Client: The target is the tRNA-splicing endonuclease subunit Sen15 domain-containing protein from Glossina: MNFITMLKDFQSMGCTDQSKCAVACRVYMDLVEDKRYTDIKKIFDENLNIIYLKSQFSTTGLVTILPTLDCQEVDFQLIEQLQSKNENKSLTLAICDTSSNILYYKLTNGFVEKT

The starting nanobody, numbered sequentially, is: DVQLVESGGGLVQAGGSLRVSCAASGRTDSIAQSGWFRQAPGKEREFVAAIILIIDRTYYADSVKGRFTISRDSAKNTVYLQMNSLKPEDTAVYYCAASSSFTVRGIRSALAWGYWGQGTQVTVSS

This is the structural model for those sequences.
């Protein structure tokens, strides 16, 4: 499946931010092509206005991945809110640069213990 | 409302070392990036170093790379700038900065920073 066809899939989710759709699509295709993850769910959170990815059948457990452009500002409160929504507490940040290189950063429960 | 207080500035001979500290108070659990800028008399404020705390990545201006090291002590809500091999050109007021968000590409721009300290003077004599 080519990038343009998959991009339309992301655009149909309700997110009107085209750069969020594009970076999510690129990260999705990288994950699928590298075969590190299977059964990747695409999720649009209307309240946070973000697209993120979840794998339910990873060999390393359930993984939540937040696609991000390296020029995007990432709010710490957004990270905490997304960690709260994910019961497994594993969050990975995928940062895509202008050359389409993606670096993955696994985050833990931040610095503050949740109550 | 985050407040930042710098300390550790002073007079040092060229070739010497100095460590400046930035203690954060208030809503410190919301700080995503911390860094240092400096301003010499008659010059614009310039980026020195930064750390994105949740991914533990550091960034340096070319002029200080290899000589300065940014680090943190999360238990004390404090960020340090260790300055080695100091030159007279390093003379400036050093400002601590922080933000509740982070950006990789924009981290060197003063516009990426929401909180600022009042500065500490560093003077390097020849």
């Amino acid at each position: 499946m080519n990038f343009i066809t998959m991009l339309k899939d992301f655009q149909s989710m309700g997110c009107t931010d085209q750069s969020k759709c594009a970076v999510a699509c690129r990260v999705y295709m990288d994950l699928v092509e590298d075969k590190r993850y299977t059964d990747i769910k695409k999720i649009f959170d209307e309240n946070l206005n973000i697209i993120y990815l979840k794998s339910q059948f990873s060999t390393t457990g359930l993984v939540t991945i937040l696609p991000t452009l390296d020029c995007q500002e990432v709010d710490f409160q957004l990270i905490e809110q997304l960690q709260s929504k994910n019961e497994n507490k594993s969050l990975t940040l995928a940062i895509c640069d202008t050359s389409s290189n993606i670096l993955y950063y696994k985050l833990t429960n931040g610095f503050v213990e949740k109550t | 409302d985050v407040q930042l207080v710098e300390s550790g500035g002073g007079l040092v001979q060229a070739g010497g070392s100095l460590r400046v500290s930035c203690a954060a108070s208030g809503r410190t659990d919301s700080i995503a990036q911390s860094g240092w800028f400096r301003q010499a008399p008659g010059k614009e404020r310039e980026f020195v170093a930064a750390i994105i705390l949740i991914i533990d990545r550091t960034y340096y201006a070319d002029s200080v790379k290899g000589r300065f090291t940014i680090s943190r002590d999360s238990a004390k809500n404090t960020v340090y700038l260790q300055m080695n091999s100091l030159k007279p050109e390093d003379t400036a007021v050093y400002y601590c900065a922080a933000s509740s968000s982070f950006t990789v590409r924009g981290i060197r721009s003063a516009l990426a920073w929401g909180y600022w300290g009042q500065g500490t003077q560093v003077t390097v004599s020849s």

Consultant: All structures and outcomes here are computed, not measured by experiment.

Client: Does I55->T in the nanobody's CDR2 hurt or help predicted binding?

Consultant: It hurts badly. I55 rests against target Y105, and with threonine the complex cannot be modelled reliably. A smaller, more polar side chain probably covers that ring poorly.

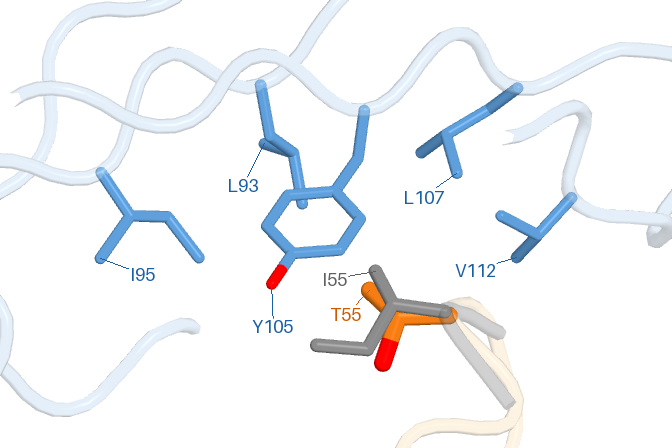
I55->T near target L93, Y105 and L107, with the old side chain gray, the new one orange and target residues blue. In every panel, a dashed line is a polar contact in that particular model; the text counts only contacts that most of the models share.

Client: Does I55->V + T103->Q retain, exceed or fall short of the running best?

Consultant: It is predicted to fall far short, with no dependable binding mode. Valine may not reach Y105 as well, while glutamine enlarges a CDR3 residue that only skims target D70 through E73. Either could be responsible.

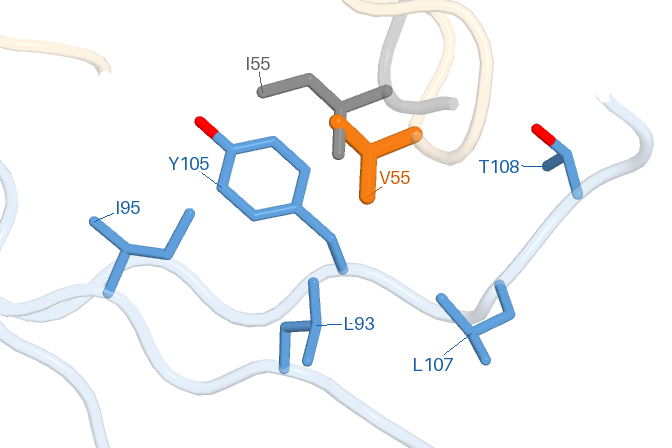
I55->V near target L93, Y105 and L107.

Client: Does F102->D + R105->Y, both in CDR3, make a weaker binder?

Consultant: Yes, much weaker in prediction, with no clear placement. F102 lies against target V74 and L93, an unlikely home for a charge. Binder R105 forms a salt bridge with target D70, which tyrosine cannot replace.

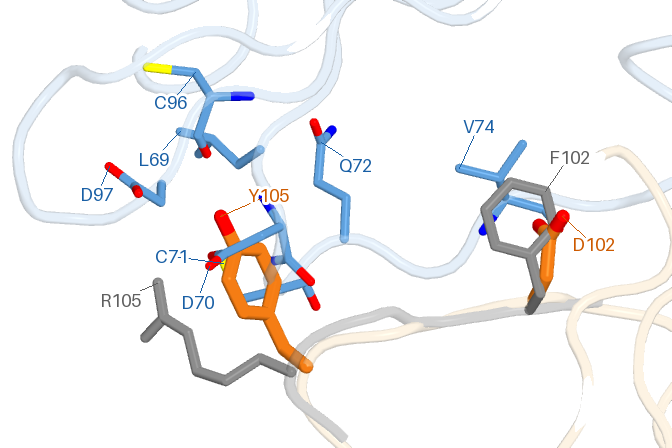
F102->D + R105->Y overlaid on the earlier pose, near target D70, C71 and V74.

Client: Would dropping R27->D + F102->D from the panel mean missing a better binder?

Consultant: No, predicted binding declines steeply and the pose becomes uncertain. R27 in CDR1 only grazes target Q77, so I suspect the aspartate at 102, though it is never tried alone.

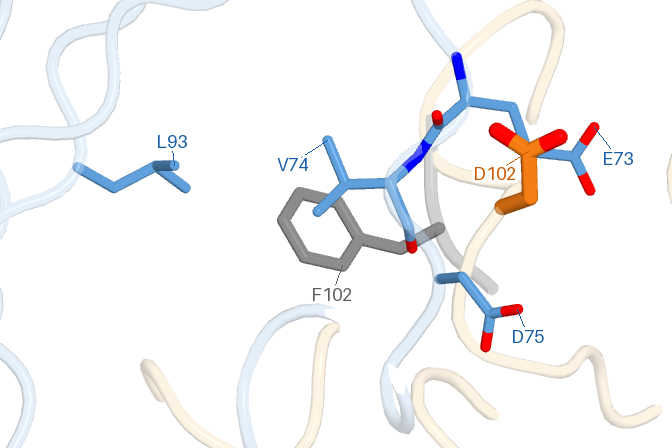
F102->D overlaid on the earlier pose, near target V74 and L93.

Client: Is I55->N + S101->D harmful or helpful to the modelled complex?

Consultant: Very harmful, leaving no credible pose. Asparagine puts a polar group by target Y105. S101 in CDR3 hydrogen-bonds to target E73, which would probably repel aspartate. Their effects cannot be separated.

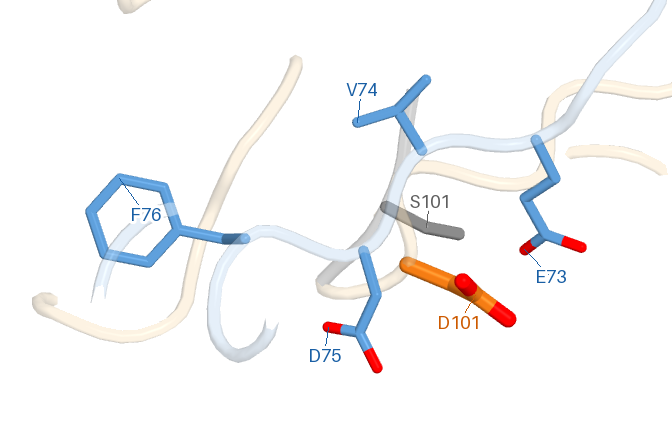
S101->D overlaid on the earlier pose, near target E73 and D75.

Client: Verdict on D29->F in CDR1?

Consultant: Beneficial in prediction, so it becomes the running best. D29 hardly reaches target F76 and V112, whereas phenylalanine settles against F76 and E113. Binder A24 and T28 now meet target F111, and T28 hydrogen-bonds to the V112 backbone. Both added packing and removing an acid near E113 could contribute.

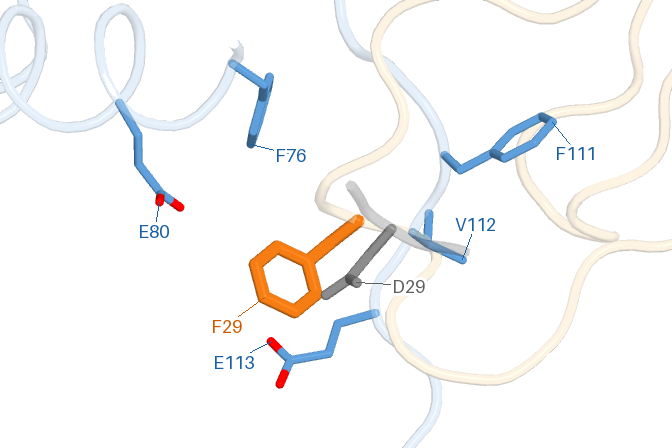
D29->F near target F76, V112 and E113.

Client: Does S101->G + F102->H hurt or help?

Consultant: It greatly hurts predicted binding, and no convincing complex emerges. Glycine gives up the hydrogen bond to target E73 and may loosen the loop. Histidine is more polar than the ring it replaces against V74 and L93.

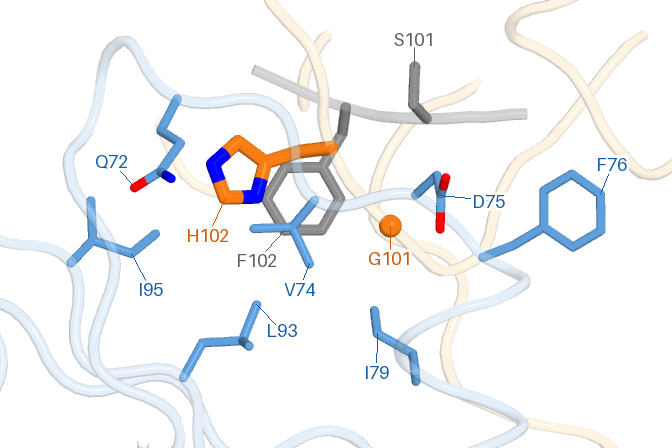
S101->G + F102->H near target V74, D75 and L93.

Client: How does V104->K in CDR3 compare with the running best?

Consultant: It falls far short in prediction, without a trustworthy pose. V104 pairs its backbone with target D70 and nestles against D70 and I95. Despite the nearby acid, this spot seems to need a compact nonpolar side chain.

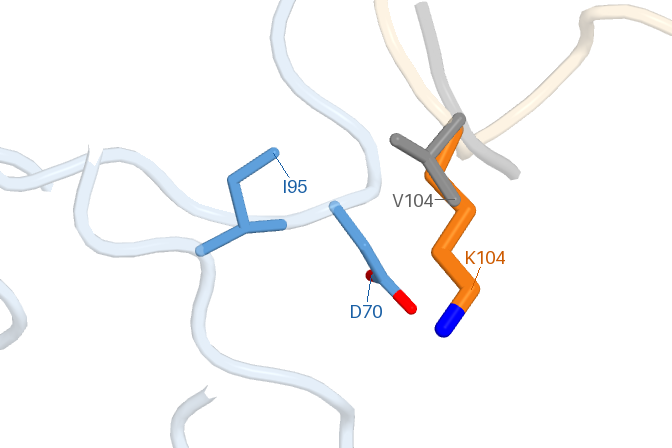
V104->K overlaid on the earlier pose, near target D70 and I95.

Client: Does I31->L in CDR1 weaken binding?

Consultant: No, predicted binding is about unchanged. Both side chains lean on target F111, which apparently accepts either shape. The running best keeps I31.

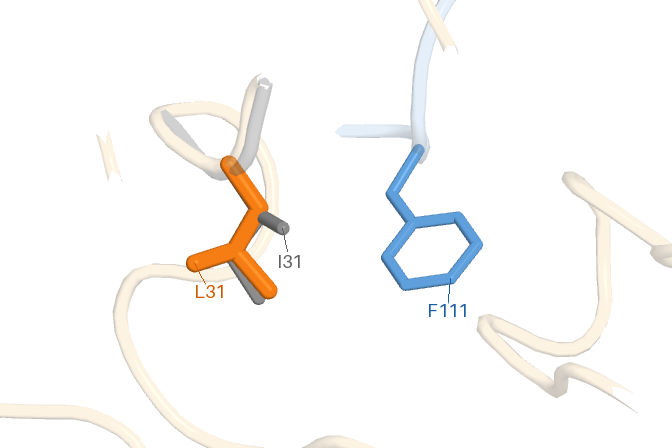
I31->L beside target F111.

Client: I'm tempted to skip S30->T + I55->T. Would I miss a better binder?

Consultant: No, expected binding drops sharply and the pose is unresolved. S30 in CDR1 just brushes target F76. Losing isoleucine against Y105 was already damaging in the first round, so this says little about position 30.

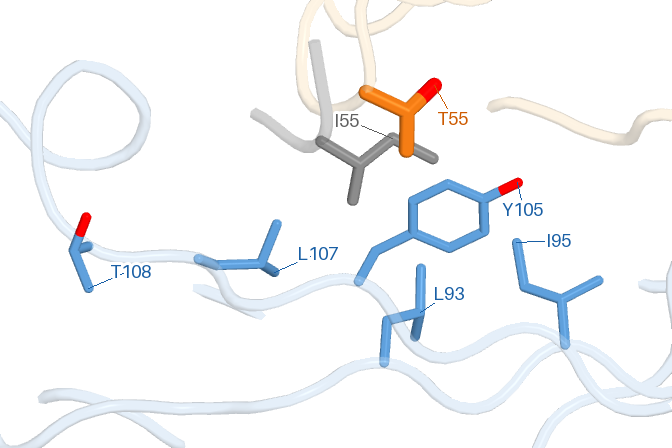
I55->T near target L93, Y105 and T108.

Client: Is S100->E in CDR3 harmful or helpful?

Consultant: Neither, it is predicted to be roughly neutral. Both residues bond backbone to backbone with target F76, which may explain why the side chain matters little. S100 stays.

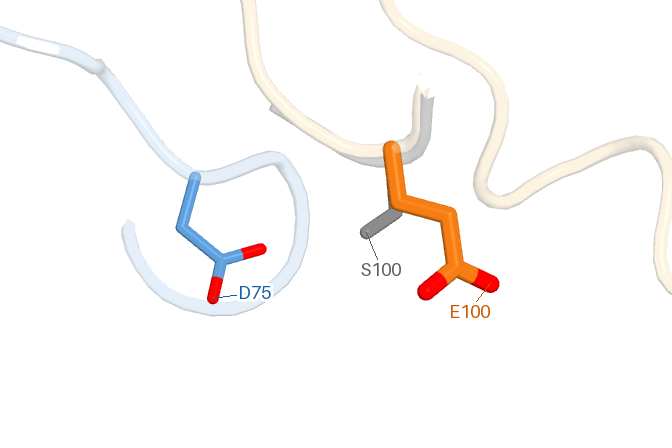
S100->E beside target D75.

Client: Your verdict on F102->Y + A112->R, both in CDR3?

Consultant: Beneficial by prediction, and both mutations carry forward. Tyrosine preserves the backbone bond to target V74 and the packing against V74 and L93. Binder A112 has no lasting contact, while arginine just reaches target E73. Charge attraction may help, but the contacts do not clearly explain the gain or single out either mutation.

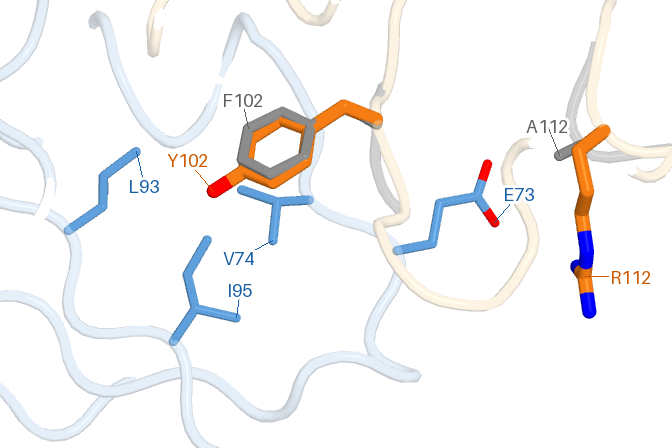
F102->Y + A112->R near target E73, V74 and L93.

Client: Does A32->D in CDR1 help or hurt?

Consultant: It hurts predicted binding severely, leaving the nanobody's position in doubt. A32 sits at the edge of target F76. Aspartate would put a charge beside that ring and near D75, probably suiting neither.

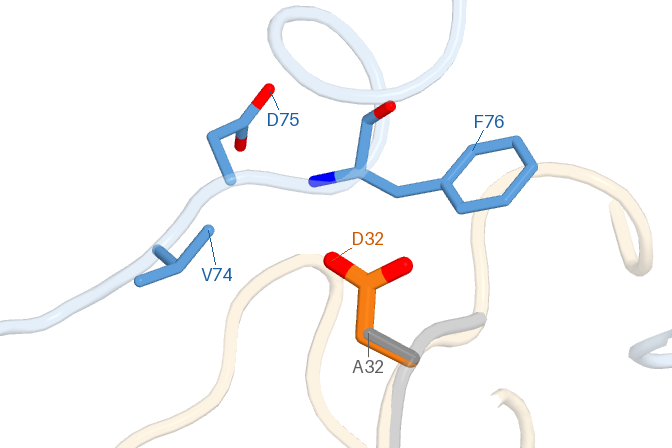
A32->D overlaid on the earlier pose, near target D75 and F76.

Client: Does T28->A + I55->V match, beat or trail the running best?

Consultant: It is predicted to trail far behind, with no reliable pose. T28 touches target F111, and alanine lacks its hydroxyl for bonding to the V112 backbone. Valine shortens I55, now lying against both L93 and Y105. Neither mutation is isolated.

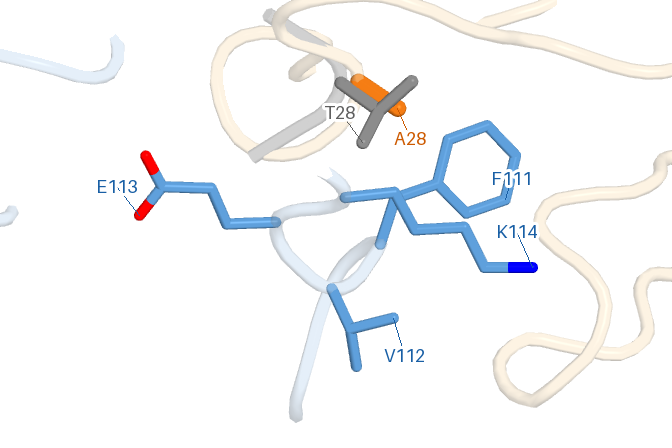
T28->A overlaid on the earlier pose, near target F111 and V112.

Client: Does S101->L make a weaker binder?

Consultant: Yes, far weaker in prediction. Leucine still contacts target E73 and D75 but loses serine's hydrogen bond to E73. Binder A32 gains packing on F76 and binder R112 a salt bridge with E73, yet these do not compensate. That acidic pair seems to favor a small hydrogen-bond donor.

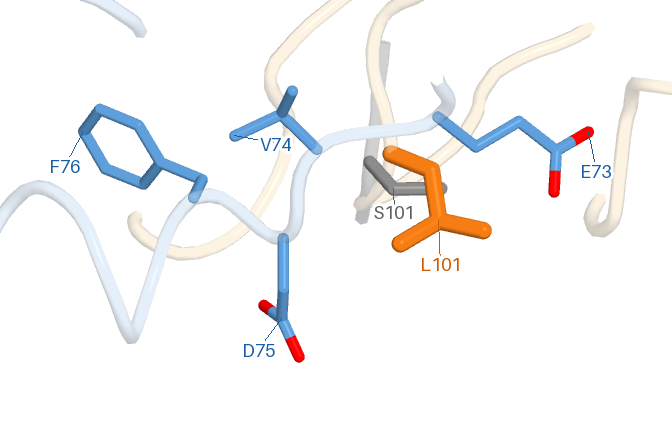
S101->L near target E73 and D75.

Client: If I drop F29->S + A32->L, do I miss a better binder?

Consultant: Yes, keep it, since predicted binding is much stronger. F29 by now leans only on target E113, and serine keeps that contact while adding a hydrogen bond. Leucine fills out against D75 and F76, which alanine scarcely reaches. Binder S30 also gains contact with F76, while I54 loses it. Covering F76 from position 32 may free position 29 to be polar, but the credit belongs to the pair.

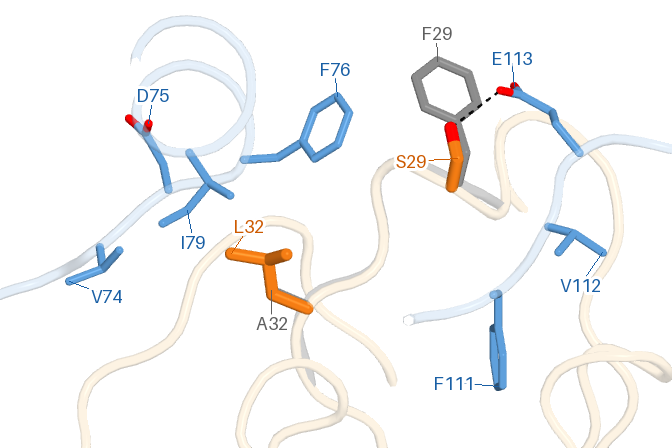
F29->S + A32->L near target D75, F76 and E113.

Client: Which design is best overall?

Consultant: This one, carrying D29->S + A32->L + F102->Y + A112->R. It has a confidently modelled interface and is predicted to bind far better than the start: DVQLVESGGGLVQAGGSLRVSCAASGRTSSILQSGWFRQAPGKEREFVAAIILIIDRTYYADSVKGRFTISRDSAKNTVYLQMNSLKPEDTAVYYCAASSSYTVRGIRSALRWGYWGQGTQVTVSS

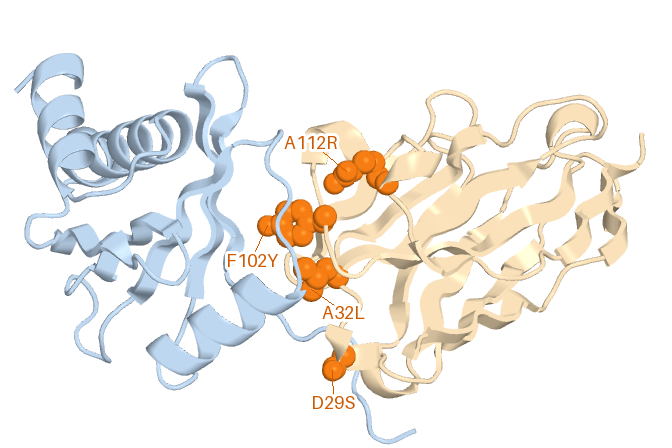
The final complex, with the target pale blue, the binder pale orange and side chains differing from the start as orange spheres.

Client: What does this target want from a binder?

Consultant: The predictions favor a CDR3 that pairs its backbone with target D70, V74 and F76. Along it, they favor serine at 101 for E73, phenylalanine or tyrosine at 102 against V74, and valine at 104 against I95. Binder R105 supplies a salt bridge to D70, though its value is never tested alone.

In CDR2, they favor isoleucine at 55 against target L93 and Y105. In CDR1, they favor T28 bonding to the V112 backbone, isoleucine or leucine at 31 on F111, and S29 at E113 together with L32 on F76. Framework residues A24, S74, N77 and V79 also surround target F111.

They disfavor threonine at 55, aspartate at 32, leucine at 101 and lysine at 104, and, less certainly, valine or asparagine at 55 and aspartate or histidine at 102. Broadly, they favor nonpolar side chains on the target's hydrophobic patches and hydrogen-bond donors at its acidic residues.